Mutations at the interface of a minibinder with Coil containing protein

The starting design was an 85-residue minibinder that lay against its target, Coil containing protein, mainly through one strand and one helix. All structures and binding effects described here were computed, not measured.

Target sequence: MMSNTYPRSRKIDASVDVDVFAEFGAPVQMIQNNGATDANVTFNGGSVGFVVRASETIVMNIPILGVINSDQELVVLA

Starting design: SNNPPVMVLIVDIIDKRTGKKVKRLIIKLYRDDDDDDGDDGDDDDNTFYGKIPPDKSPREAVSDIVYQLQGALGSDRYRLTVTVQ

A model of the two together, with the target as the first chain:
């Protein structure tokens, strides 16, 4: 069912696999790269990196679950 | 710079319960070489950029992305259909 909990800013450390449900208990709605270096983001141990540019915010229109890894620190909304 | 992508994927996300498309993603794939892919020129919130590692073919990259997206979305609810442009 839909959660009434207000989404919170969460930090994802660089180069550490983060299981979204185990760590946050909620799906990721937004990914933000507040750093100065473009981030290569992968899901579930994939090899093709999705690029989140420096200072870019990506709004997800569908819930993102599973395991996230990024070579740069990210802030996510979950 | 006008560095065109190696390929473009159209990914439709289908709600398994209704059979209807709920979202379309456009994924532009570039070589993860010494190329600069900063010239995307795209405003669409549904367009994403992927970097193919040097040791993978474009075909392998497609399989990798499908695997990643299925895991990220949770396959209990959603199914993907992928078209290569």
């Amino acid at each position: 069912m839909m959660s009434n909990t207000y989404p919170r800013s969460r930090k994802i450390d660089a180069s550490v696999d983060v299981d979204v449900f185990a760590e946050f208990g909620a799906p990721v709605q937004m990914i933000q790269n507040n750093g100065a270096t473009d981030a290569n983001v992968t899901f579930n141990g994939g090899s093709v990196g999705f690029v989140v540019r420096a200072s870019e915010t990506i709004v997800m229109n569908i819930p993102i679950l599973g395991v996230i890894n990024s070579d740069q620190e990210l802030v996510v909304l979950a | 710079s006008n560095n065109p992508p190696v390929m473009v994927l159209i990914v439709d996300i289908i709600d398994k319960r209704t059979g209807k498309k709920v979202k379309r993603l456009i994924i532009k794939l570039y070589r993860d070489d010494d190329d600069d892919d900063g010239d995307d020129g795209d405003d669409d919130d549904n367009t994403f950029y992927g970097k193919i590692p040097p040791d993978k073919s474009p075909r392998e990259a497609v399989s990798d992305i499908v695997y990643q997206l299925q895991g990220a979305l949770g396959s209990d609810r959603y199914r993907l259909t992928v078209t290569v442009q």

The binder's third strand paired with a target strand, its Y49 and K51 making backbone hydrogen bonds to target V51 and G49. From the helix, D64 and Q68 hydrogen-bonded to the target backbone at F43, S47 and V48. Binder I27, I65 and L69 gathered around target F50, while I13, K23 and L73 met target I62.

The K51→N variant, in the third strand, was judged inconsequential for predicted binding. Asparagine kept the backbone bond to target G49 and traded packing against V51 for a hydrogen bond to N40, an apparently even exchange. The starting design remained the running best.

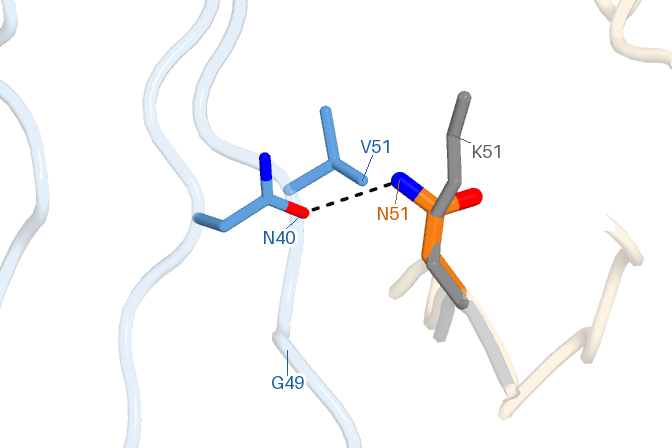
K51→N beside target N40, G49 and V51, with the old side chain gray, the new one orange and target residues blue. Here and below, any dashes link polar atoms that lie close in one sampled model; the text follows the consensus of the predictions, so the two can differ.

Variant G50→A, in the same strand, was predicted to enhance affinity and was carried forward. Glycine had only grazed target V48, G49 and F50, whereas alanine rested against F50. Its methyl group probably filled a small space by the ring, and may also have steadied the strand.

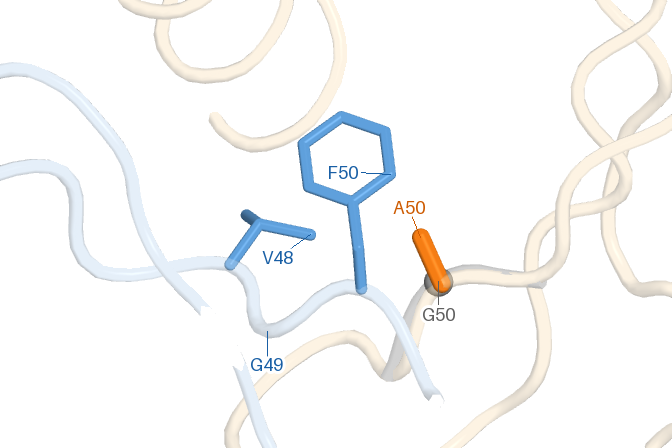
G50→A with target V48, G49 and F50.

Were the binder to take on N46→M, the expected result would be essentially no change in binding. This loop position had lacked a stable target contact, and methionine reached target M60 and N61, while binder F48 gained target F50. The added contacts brought no evident benefit, and the mutation was not kept.

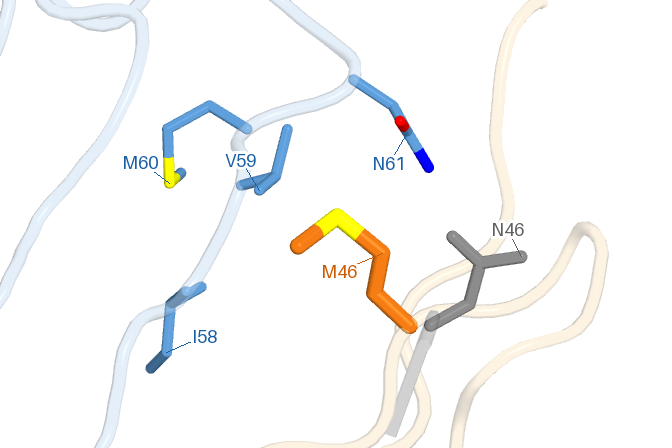
N46→M near target I58, V59, M60 and N61.

Upon D64→P, the modelled complex formed far less readily. Aspartate in the helix had lain against target G46, S47 and V48 and hydrogen-bonded to the backbone of the latter two. Proline retained only packing with V48, and binder Q68 lost target T42. Proline has no polar side chain and can distort a helix, either of which could have contributed. D64 was retained.

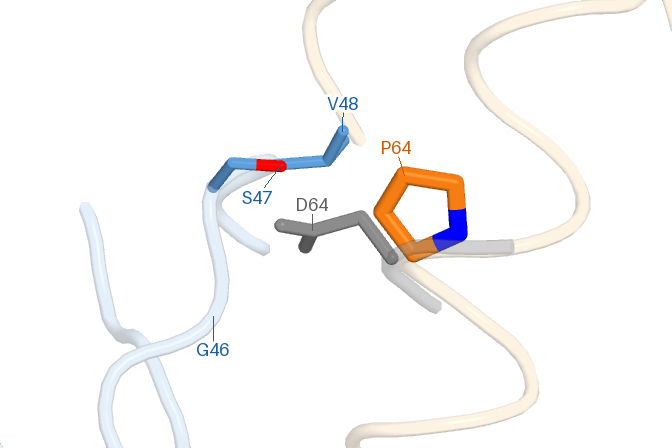
D64→P at the target loop of G46, S47 and V48.

For A72→I, in the helix, the computed verdict was neutral. Isoleucine preserved alanine's contact with target F43 and backbone bond to L65, and additionally reached I64, while binder Q68 lost target T42. The larger side chain seemed to be tolerated without advantage, so alanine stayed.

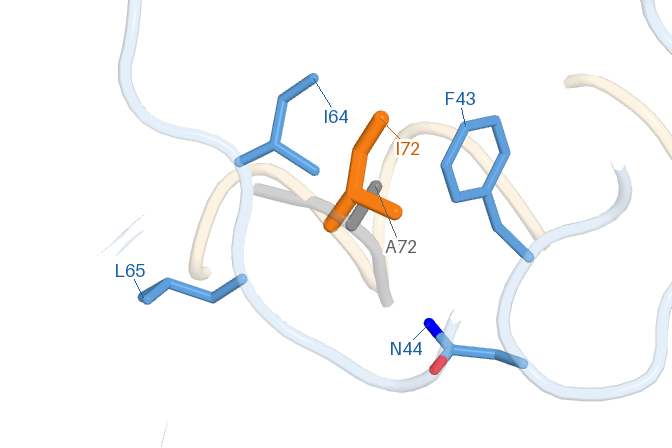
A72→I among target F43, N44, I64 and L65.

Variant D64→S was predicted to lower affinity sharply and was discarded. Serine still hydrogen-bonded to the backbone of target S47 and V48 and added a bond to the S47 side chain, but no longer packed against G46 or S47; binder Q68 again lost target T42. Hydrogen bonding alone therefore seemed insufficient, suggesting that aspartate's charge or its fuller fit against this loop mattered.

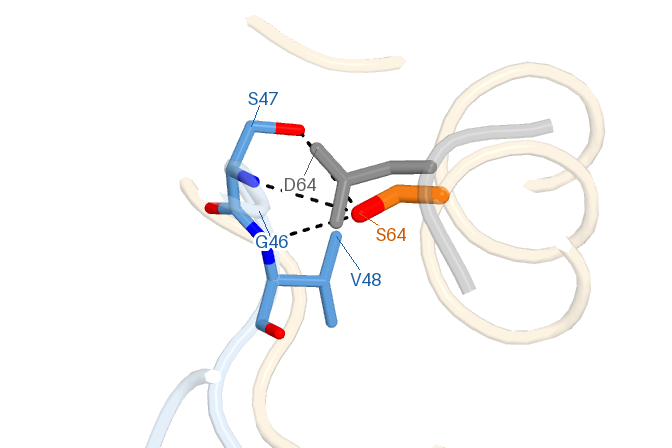
D64→S with target G46, S47 and V48.

With L73→F in the helix, the expected result was an improvement in binding. Leucine had contacted target I62, whereas phenylalanine spanned both M60 and I62, and binder K23 also came against M60. The broad ring plausibly covered more of this hydrophobic patch. The variant became the running best.

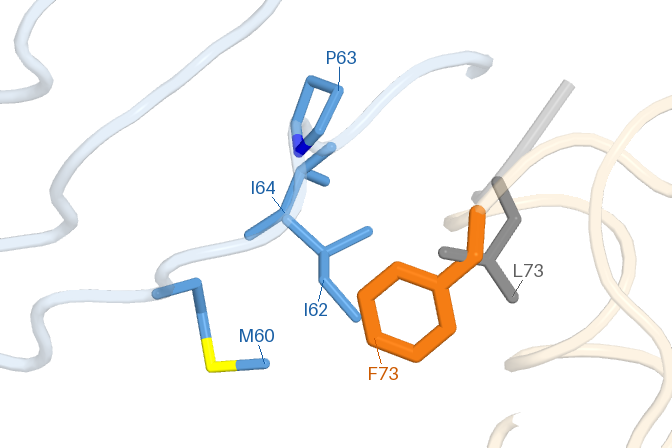
L73→F beside target M60, I62, P63 and I64.

Upon D39→P, the complex was predicted to form about as readily as before. In the running best, this loop aspartate had made a salt bridge with target R53; proline instead hydrogen-bonded to R53 through its backbone. That particular charge pair appeared dispensable, but the mutation was not adopted.

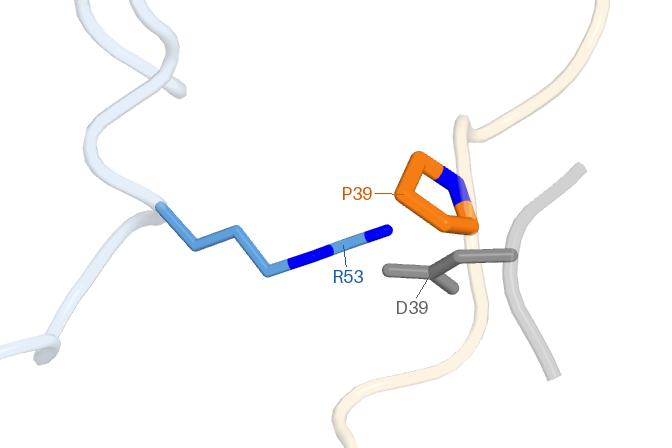
D39→P with target R53.

The I13→V/A50→S/D64→Q/G71→D variant was judged strongly detrimental to predicted binding and was set aside. In the first strand, the shorter valine lost target I62. Serine bonded to the backbone of target G49, and the new helix aspartate to target N44. Glutamine still engaged target S47 and V48 but gave up G46 and the backbone bond to V48. Elsewhere, binder A61 gained target V48, but K51 lost its strand-pairing bond to target G49, and K23 and P53 parted from target M60 and S47. The loss agreed with the earlier replacements of D64, although no mutation was isolated here.

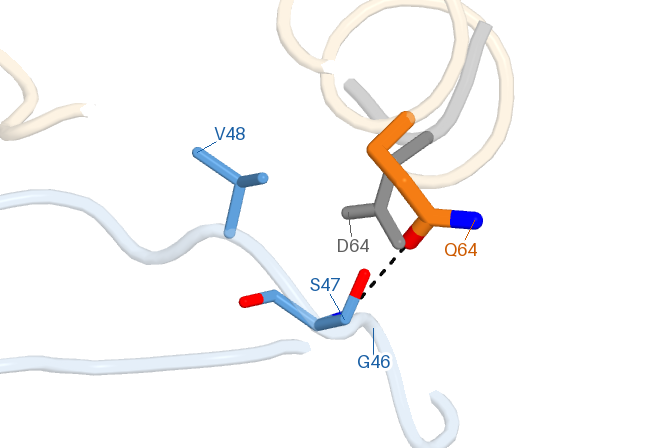
D64→Q, from the combined variant, with target G46, S47 and V48.

Variant A72→F was computed to be affinity-lowering and was not kept. Like isoleucine, phenylalanine maintained the contacts with target F43 and L65 and added I64. However, binder K23, P53 and Q68 lost their packing against target M60, S47 and T42, respectively. The rigid ring may have exceeded the room that had accommodated isoleucine, shifting the binder.

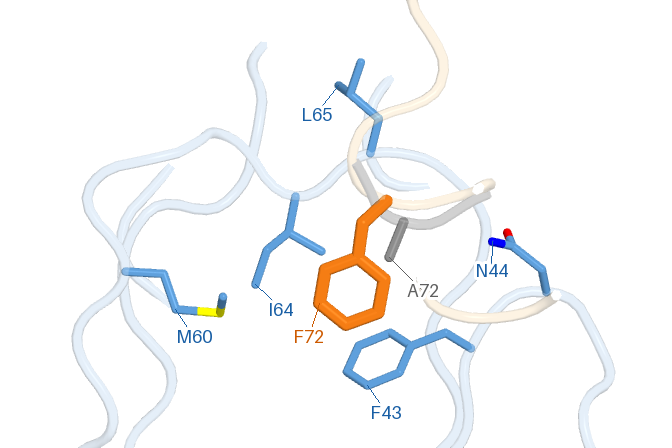
A72→F among target F43, N44, M60, I64 and L65.

Had the binder adopted R77→K, no appreciable change in binding would have been expected. The loop arginine had merely brushed target M1, and lysine made no lasting contact, consistent with a peripheral position. Arginine remained.

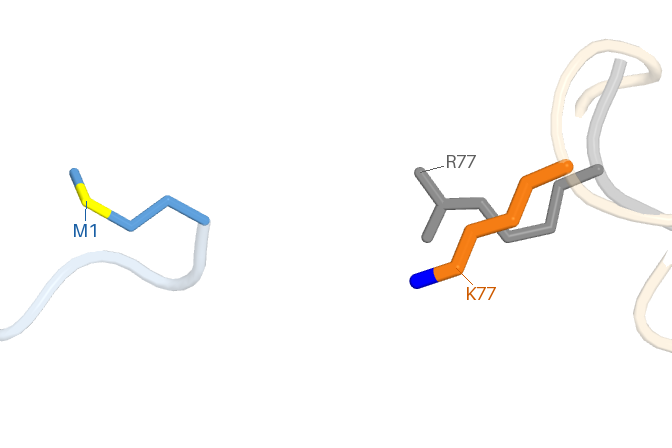
R77→K near target M1.

Upon D43→E, the modelled complex formed about as readily. Neither acid held a steady contact with the target from this binder loop, and the charge was conserved. The running best was unchanged.

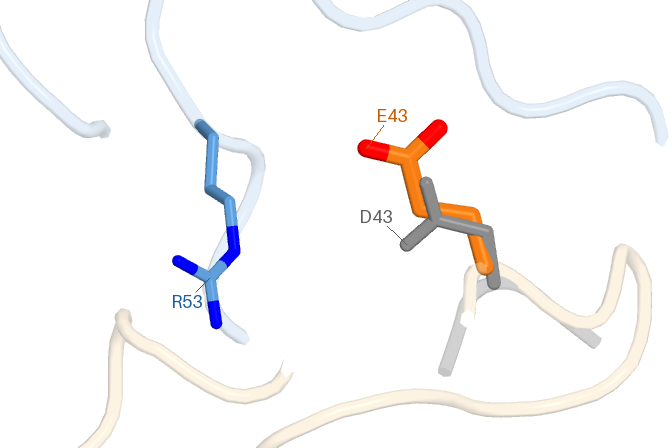
D43→E shown with target R53.

The predicted verdict on K23→Y, in the second strand, was neutral. Lysine had lain against target M60 and I62; tyrosine kept I62 and exchanged M60 for packing and a hydrogen bond with N61. Binder A50, D64 and Y67 picked up interactions with target F50, S47 and N44, while P53 and K56 left target S47. Gains and losses may have cancelled, and lysine stayed.

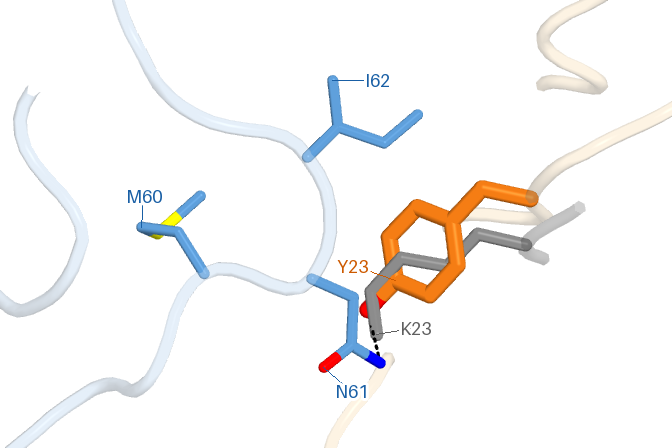
K23→Y beside target M60, N61 and I62.

Variant I13→L/K23→R/A50→L/A72→M was predicted to lower affinity greatly and was rejected. L13 scarcely reached target I62, and R23 contacted target N61 and I62 but not M60. Where A50 had by then made only glancing contact, leucine pressed against target V48, G49 and F50, and M72 added target F50 and I64. Binder I27 and I65 lost F50, and binder F48 moved from target I58 to F50. Crowding around that ring was a plausible cause, but the mutations' effects could not be separated.

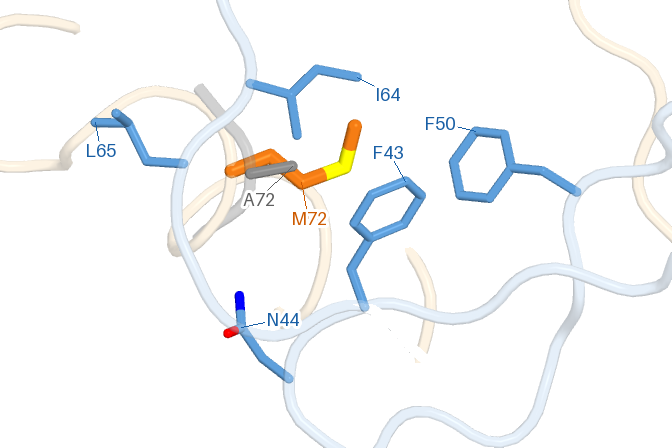
A72→M, from the combined variant, with target F43, N44, F50, I64 and L65.

When the binder took on V11→I/D36→L/D37→G/F48→L, the computed result was improved binding, and the set was carried forward. Position 11, in the first strand, had no persistent target contact either way. In the loop, L36 met target V51 where aspartate had found no stable partner, and G37 gave up a salt bridge to target R53. In the third strand, L48 kept target I58 and added F50. Wider hydrophobic coverage may have outweighed the lost charge pair, though no single mutation could be credited.

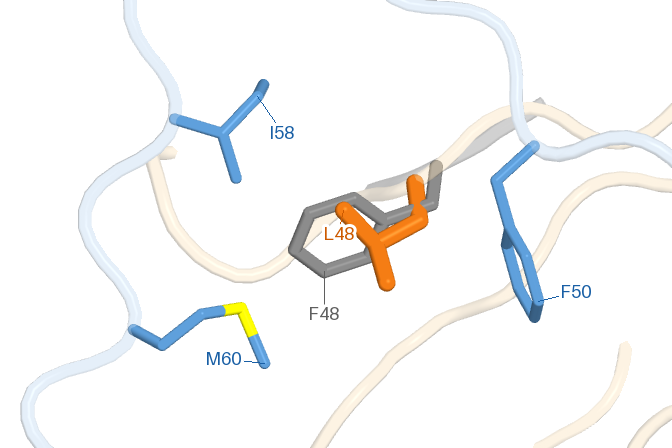
F48→L, from the combined variant, with target F50, I58 and M60.

Upon Q68→K, the complex was predicted to form far less readily, and glutamine was retained. From the helix, it had nestled among target T42, F43, G46 and F50 and hydrogen-bonded to the backbone of F43 and V48. The variant could not be placed reliably on the target, so its contacts were unknown. An amide can both donate and accept hydrogen bonds, whereas lysine's side chain only donates and would bring a charge into a close-packed site, which might explain the loss.

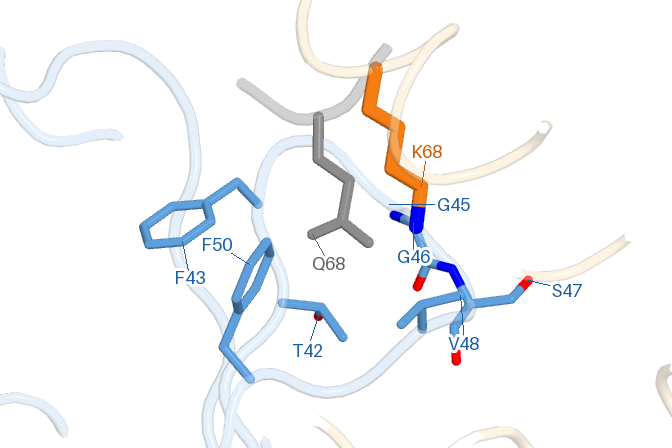
Q68→K superimposed on the earlier design's pose, with target T42, F43, G45, G46, S47, V48 and F50.

The best design overall carried V11→I/D36→L/D37→G/F48→L/G50→A/L73→F. It was predicted to bind far better than the starting design, and its interface was modelled with confidence.

Final design: SNNPPVMVLIIDIIDKRTGKKVKRLIIKLYRDDDDLGGDDGDDDDNTLYAKIPPDKSPREAVSDIVYQLQGAFGSDRYRLTVTVQ

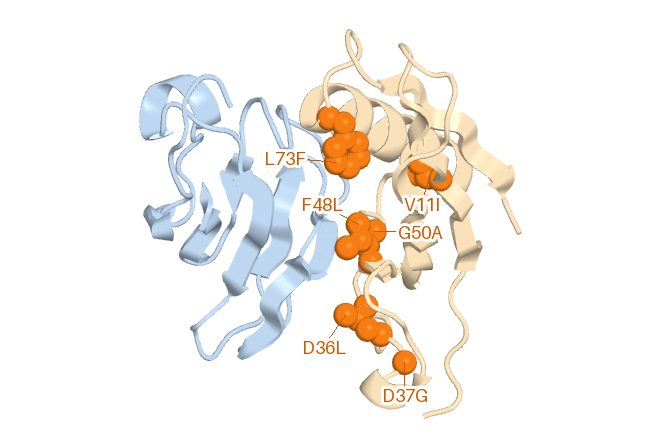
The final complex, with the target pale blue, the binder pale orange and side chains that differ from the start as orange spheres.

Taken together, the predictions favored a binder that pairs its backbone with target G49 and V51 and presents aspartate at position 64 and glutamine at 68 to the target backbone around F43, S47 and V48. Beside these polar anchors, they favored hydrophobic side chains of fitting size: alanine at binder position 50, with I27, I65 and L69 around target F50, and phenylalanine at 73 over target M60 and I62. Leucines at binder positions 36 and 48 were supported only as part of a combination, and single changes at loop positions 39, 43, 46 and 77 made little difference. The predictions argued against replacing binder D64 or Q68, even with other polar residues, against phenylalanine at 72, where alanine or isoleucine sufficed, and, less certainly, against adding bulk at 50 and 72 together.